Mutating a helical minibinder against a Pleurocapsales histidine kinase

The starting design was a 63-residue minibinder with two helices, modelled against a largely helical site on a histidine kinase from Pleurocapsales. The target sequence may represent a single domain.

Target sequence: MSDNNMDDLLAQLKTELEPSSQALNRNQGVQKSPPPQSTSKLSIAQMLDELSKEIQSGRLRPDREPKQDSTPSKQVVRNSAKERDRLNALIDADYQKQAQKREAKLAELKRQEEAKIAEQQRRQQELIEAQKREELRERRRKEALREKARQWLKNLNPRSEEGQWFEEFSYSYEDKLQAAIDYLEAMRESGL

Starting design: SKLEELKALRKLLRKALRKIRKAIKEAIKRGNKKEVERLRKLYLKVTIAYKKVDREIEKLESS

Co-folded model of the target and the binder:
């Protein structure tokens, strides 16, 4: 084995076994306010909802109150009124057509936004299920390790060299099973 | 000789284990749970090093 790893361990032992308490700066322990409030004063959903309401309940027609009776005189006014009525009808028809186009566009944008939200929810659900699978895998690993440690303790000869070392190691533990888990995991990681 | 060096190292590691065990007892007495956990990890590291050195000694002593 490399002697350099041993020298590093010995240096660590010297520093660890001569503890002079250094005052820990609590700079990171300063009171941290929560982050500032969200800066969105109006959500995009609120703005879209307000626009939808304005289109549906707003004026879909231009004003139709031309004051054609402000002292209209005779036939010239009547011919002018007929042409004015025909122009207003064309304007109304164009206005309705443009309103229908805007309404259709808003409906499409709403569908696109709902599709984005649904996809985002699916992706979030996939992450949650992946986390659950990982947690179950970790739980099963821990339980298998506990059973292994339980069997190892049952078969451990307390008079053997290993048994004597384990007794010295486990002295500080409240739960010897946990001490066995820690010991076996450290041995496995070291290739012993 | 290499065998003598390994035996000296084994003896040093055994002394370190005793010192760490004492430090753990003192940390428990003070109620410093973080220090207990840290020292337990160090104890495991030194125990593993001791076992590796002991295996090397055994290898060199068997023909």

Binder L9, A16, K19, L42, V46 and A49 lay against the target's N-terminal stretch, from M6 to L17. Binder Y43, L44 and I48 covered a C-terminal patch including target F169, Y183, A186 and L192. Binder R40 hydrogen-bonded to target S172, while binder R21 and R38 formed salt bridges with target E168 and E16, respectively. All structures and binding effects described here were computed, not measured in a laboratory.

Design 1. The verdict on L44->Q, A49->I and K52->S was greatly reduced predicted binding. Binder L44 had rested against target F169, D182, Y183 and A186, binder A49 against target M6, and binder K52 against target L192. The mutant could not be placed reliably. Polar glutamine may have suited the mostly hydrophobic patch poorly, but no mutation was tested alone.

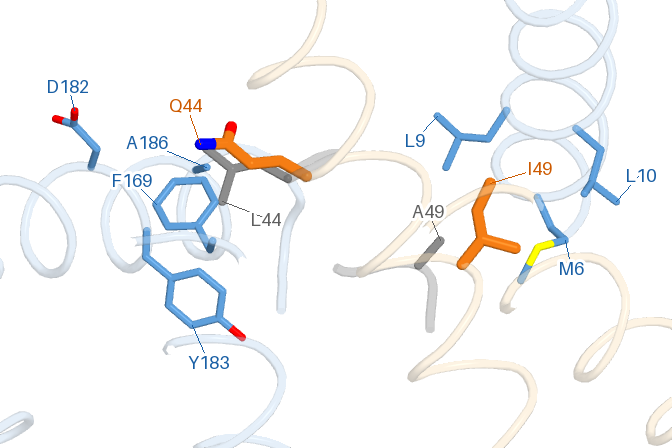
Binder L44->Q and A49->I near target M6, F169, Y183 and A186, with old side chains gray, new ones orange and target residues blue. Here and below, any dashes link polar atoms that lie close in one sampled model; the text follows the consensus of the predictions, so the two can differ.

Design 2. As for Y43->W, the binder ended up with better predicted binding. This helix 2 position kept its contact with target F169 and now reached E168, probably because the larger indole ring covered more surface. Elsewhere, binder K51 gained target W165, while binder K25 lost target Y171. This design became the parent sequence.

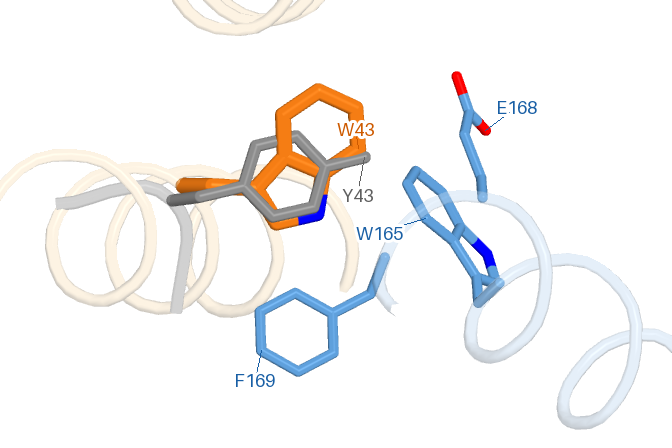
Binder Y43->W with target W165, E168 and F169.

Design 3. With L44->R made, binding was expected to be far poorer. The leucine had sat against target F169, Y183 and A186, and no dependable arrangement emerged for the mutant. A long, charged side chain was probably costly to bury among those hydrophobic neighbours.

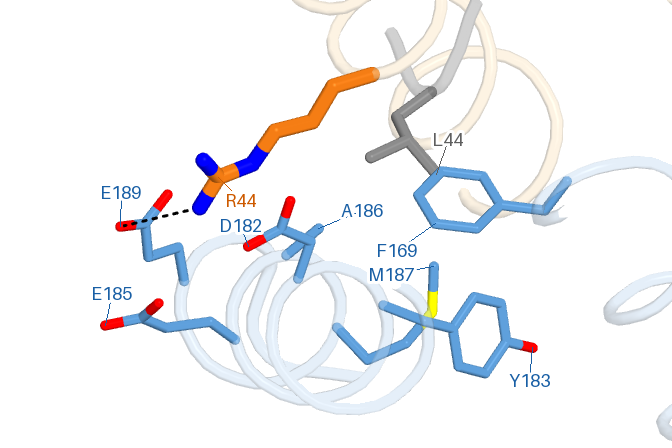
Binder L44->R with target F169, Y183, A186 and M187.

Design 4. Effect on affinity, L12->E with A16->N: essentially none expected. On helix 1, glutamate grazed target L10 as leucine had, and asparagine kept alanine's contact with target L13. Binder L42 and V46 lost target Q12 and L9, respectively, suggesting some tolerance along this stretch. Neither mutation was kept.

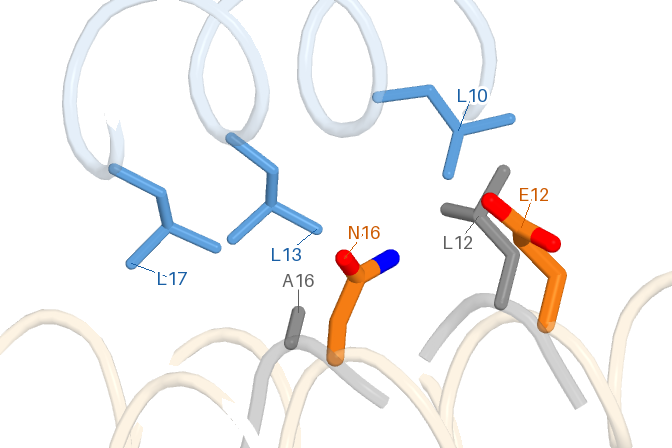
Binder L12->E and A16->N with target L10, L13 and L17.

Design 5. Relative to the parent sequence, R14->W and K51->H gave a far poorer predicted binder. Binder R14 had formed a salt bridge with target E168. Binder K51 had paired with target E162, leaned on W165 and hydrogen-bonded to Y183. The new contacts were uncertain. Losing positive charge beside an acidic surface may have hurt, as may the added rings.

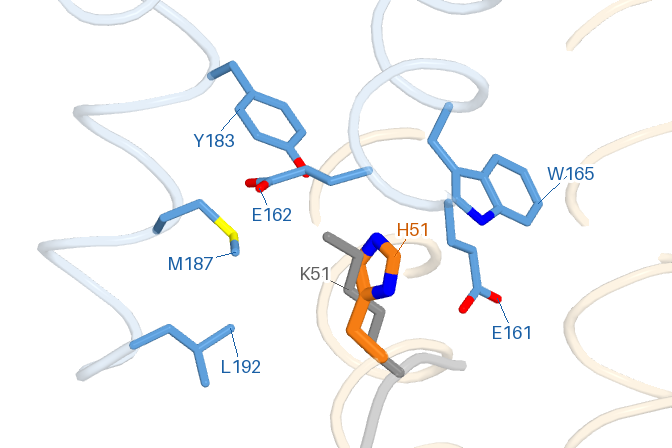
Binder K51->H with target E162, W165 and Y183.

Design 6. The verdict on L13->Y was roughly unchanged predicted binding. The helix 1 leucine had only brushed target L10 and L13, whereas tyrosine settled against both and target L9. Binder A49 lost target M6, however, and the added bulk brought no clear benefit. The parent sequence was retained.

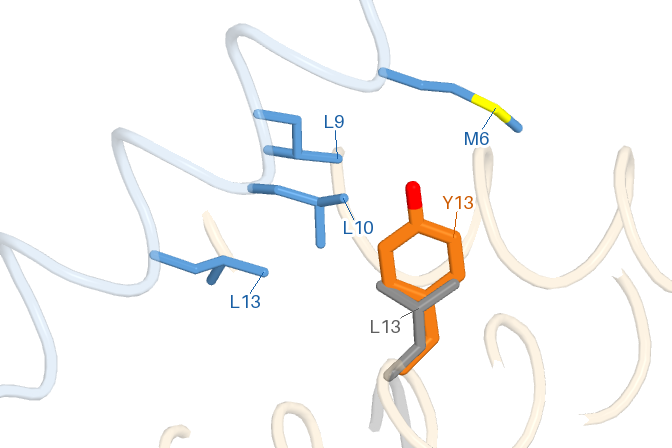
Binder L13->Y with target M6, L9, L10 and L13.

Design 7. As for R14->K and A49->N, the design was predicted to bind about as well as before. Lysine gave up arginine's salt bridge to target E168, while asparagine touched target L9 as well as M6, and binder K45 gained a hydrogen bond to target Q12. Either the bridge mattered little or the gains offset it. Neither mutation was carried forward.

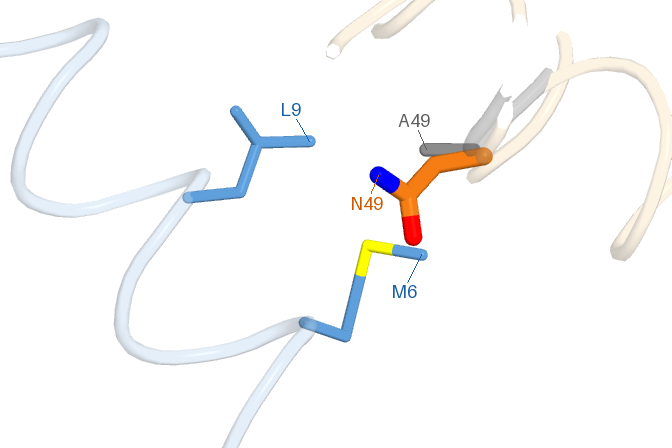
Binder A49->N with target M6 and L9.

Design 8. With R18->K, K45->L and T47->F made, binding was expected to be better. Neither binder K18 nor L45 held a steady contact, though K45 had skimmed target L9 and Q12. Binder T47 had touched only target W165, whereas phenylalanine also reached Y183 and M187. Filling this hydrophobic patch plausibly helped, but the mutation was not isolated. The binder also shifted, and its L9 and A16 lost their contacts with the target's N-terminal stretch. All three mutations entered the parent sequence.

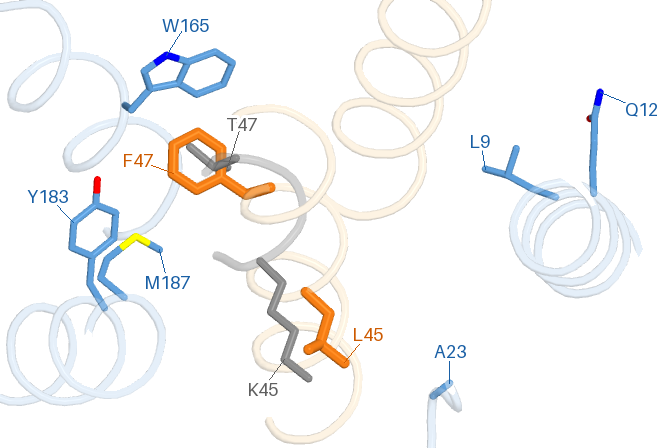
Binder T47->F and K45->L with target L9, Q12, W165, Y183 and M187.

Design 9. Effect on affinity, R21->K: little or none expected. Lysine preserved the salt bridge to target E168 and the backbone hydrogen bond to target Y171, consistent with a conservative swap, although binder R14 lost its own bridge to target E168. The parent sequence stood.

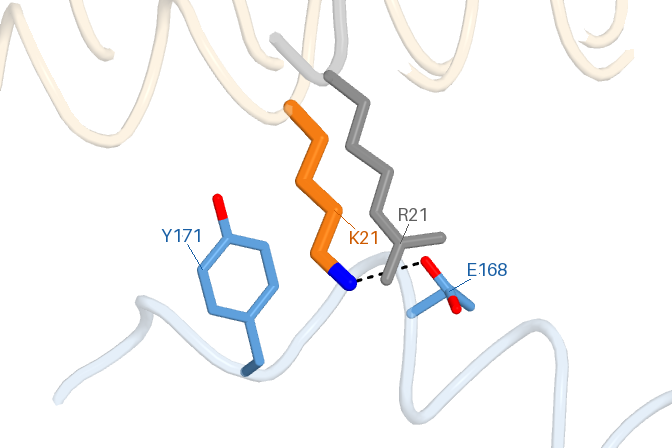
Binder R21->K with target E168 and Y171.

Design 10. Relative to the parent sequence, R40->M and L44->F made predicted binding far weaker. Binder R40 had hydrogen-bonded to target S172 and lain against Y173, while binder L44 had occupied the patch around target F169 and A186. The mutant's position could not be established. Methionine lacks arginine's hydrogen-bond donors and phenylalanine may have been too bulky, so either could have been responsible.

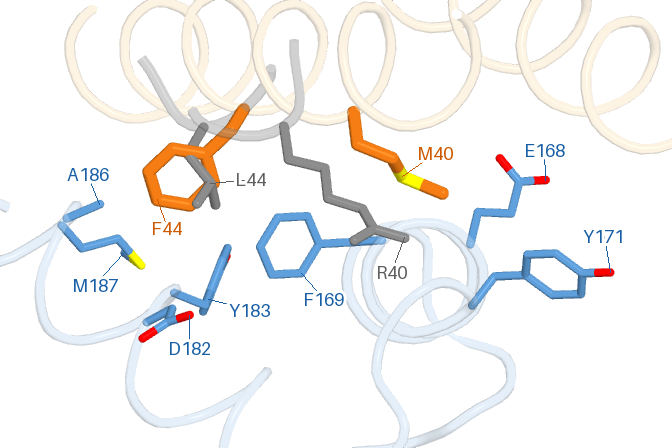
Binder R40->M and L44->F with target F169, Y171, Y183 and A186.

Design 11. The verdict on R40->Y was sharply reduced predicted binding. No trustworthy model of the complex resulted. Tyrosine probably could not reproduce arginine's hydrogen bonds to both the backbone and side chain of target S172, even if its ring might have suited target Y173.

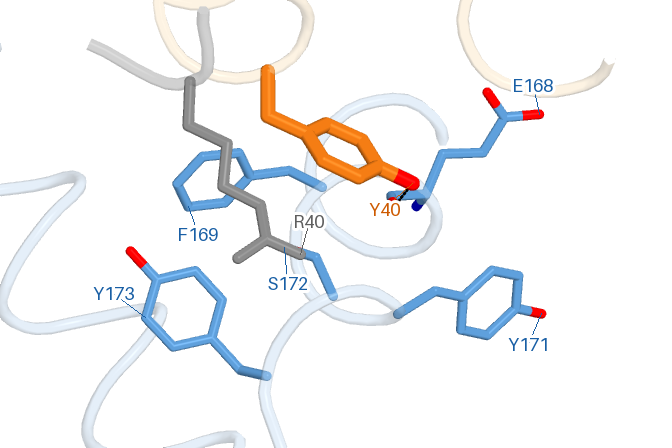
Binder R40->Y with target F169, S172 and Y173.

Design 12. As for V36->L, modelled binding ended up about the same. This helix 2 valine had no consistent partner, and the longer leucine only just reached target S172, apparently too lightly to matter. The mutation was dropped.

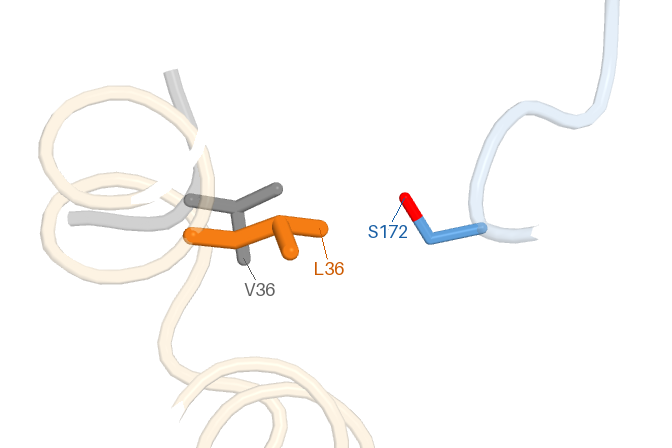
Binder V36->L with target S172.

Design 13. With L44->S, A49->D and R55->K made, binding was expected to be much poorer. Serine kept only a faint contact with target F169, losing D182, Y183 and A186, and binder I48 lost target M187. The new aspartate grazed target L17, and the lysine remained peripheral near target L192. Removing leucine's hydrophobic bulk seemed the likeliest cause, though the effects were not separated.

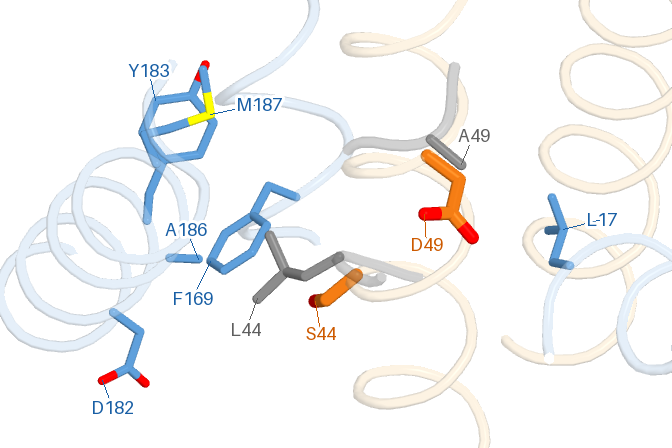
Binder L44->S and A49->D with target L17, F169, Y183 and A186.

Design 14. Effect on affinity, F47->W: no appreciable change expected. Tryptophan kept target W165 and Y183, hydrogen-bonded to the latter, and exchanged target M187 for E162. Binder R14 switched its salt bridge from target E168 to E161. Either aromatic ring appeared to suit the site, and phenylalanine stayed.

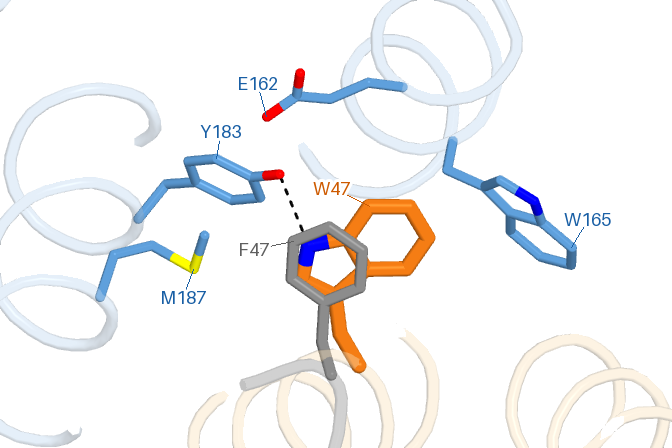
Binder F47->W with target E162, W165, Y183 and M187.

Design 15. Relative to the parent sequence, L13->G and I28->L gave a roughly equivalent predicted binder. Glycine lost the contact with target L13, while leucine met target S172 as isoleucine had. The binder shifted, and its R14 left target W165 and E168. The contacts did not explain why these losses were tolerated. Neither mutation was kept.

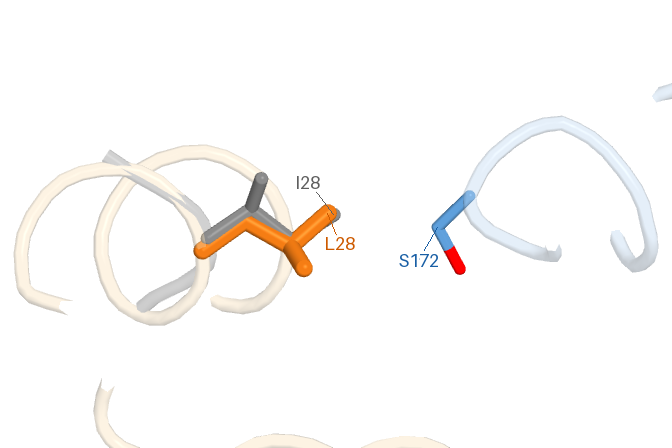
Binder I28->L with target S172.

Design 16. The verdict on R21->L and L42->V was improved predicted binding. Binder position 21 gave up its salt bridge to target E168 and its contacts with Y171, lying instead against target W165 and E168. Binder position 42 moved from target L10 to L17. Binder K18 gained target W165 as binder R14 and Y50 left it to make polar contacts with target E161. Leucine may have covered the target's tryptophan well, but neither mutation was tested alone. Both were kept.

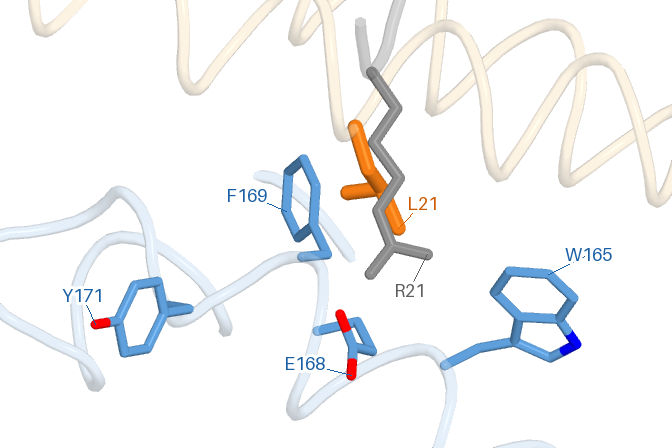
Binder R21->L with target W165, E168, F169 and Y171.

Design 16 was the best overall, with far better predicted binding than the start and a confidently modelled interface. It carried R18->K, R21->L, L42->V, Y43->W, K45->L and T47->F.

Final design: SKLEELKALRKLLRKALKKILKAIKEAIKRGNKKEVERLRKVWLLVFIAYKKVDREIEKLESS

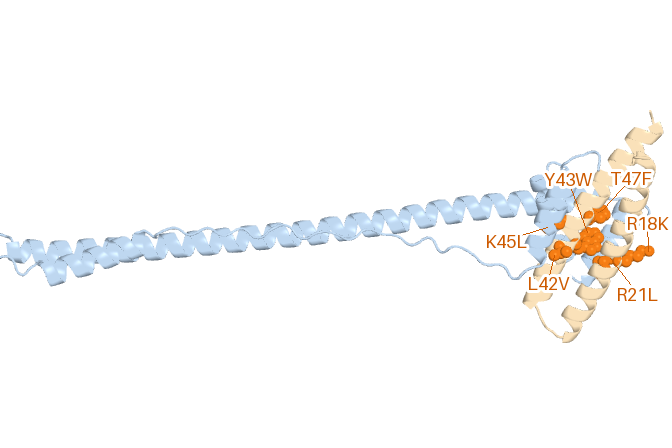
The final complex, with the target pale blue, the binder pale orange and side chains that differ from the start as orange spheres.

The predictions favored a hydrophobic helix 2 face against target W165, F169, Y183, A186 and M187. On the binder, that meant tryptophan at 43, leucine at 44 and probably an aromatic ring at 47, supported by I48, which was never varied. Leucine at binder position 21 appeared to extend this face. Around it, the favored designs kept binder R40 to hydrogen-bond with target S172 and binder K51 to pair with target E162.

The clearest changes to avoid were arginine at binder position 44 and tyrosine at 40. Every design replacing binder R40, L44 or K51 had far worse predicted binding, although most carried other mutations too. Binder positions 12, 13 and 16, facing the target's N-terminal stretch, accepted quite different side chains with little predicted effect.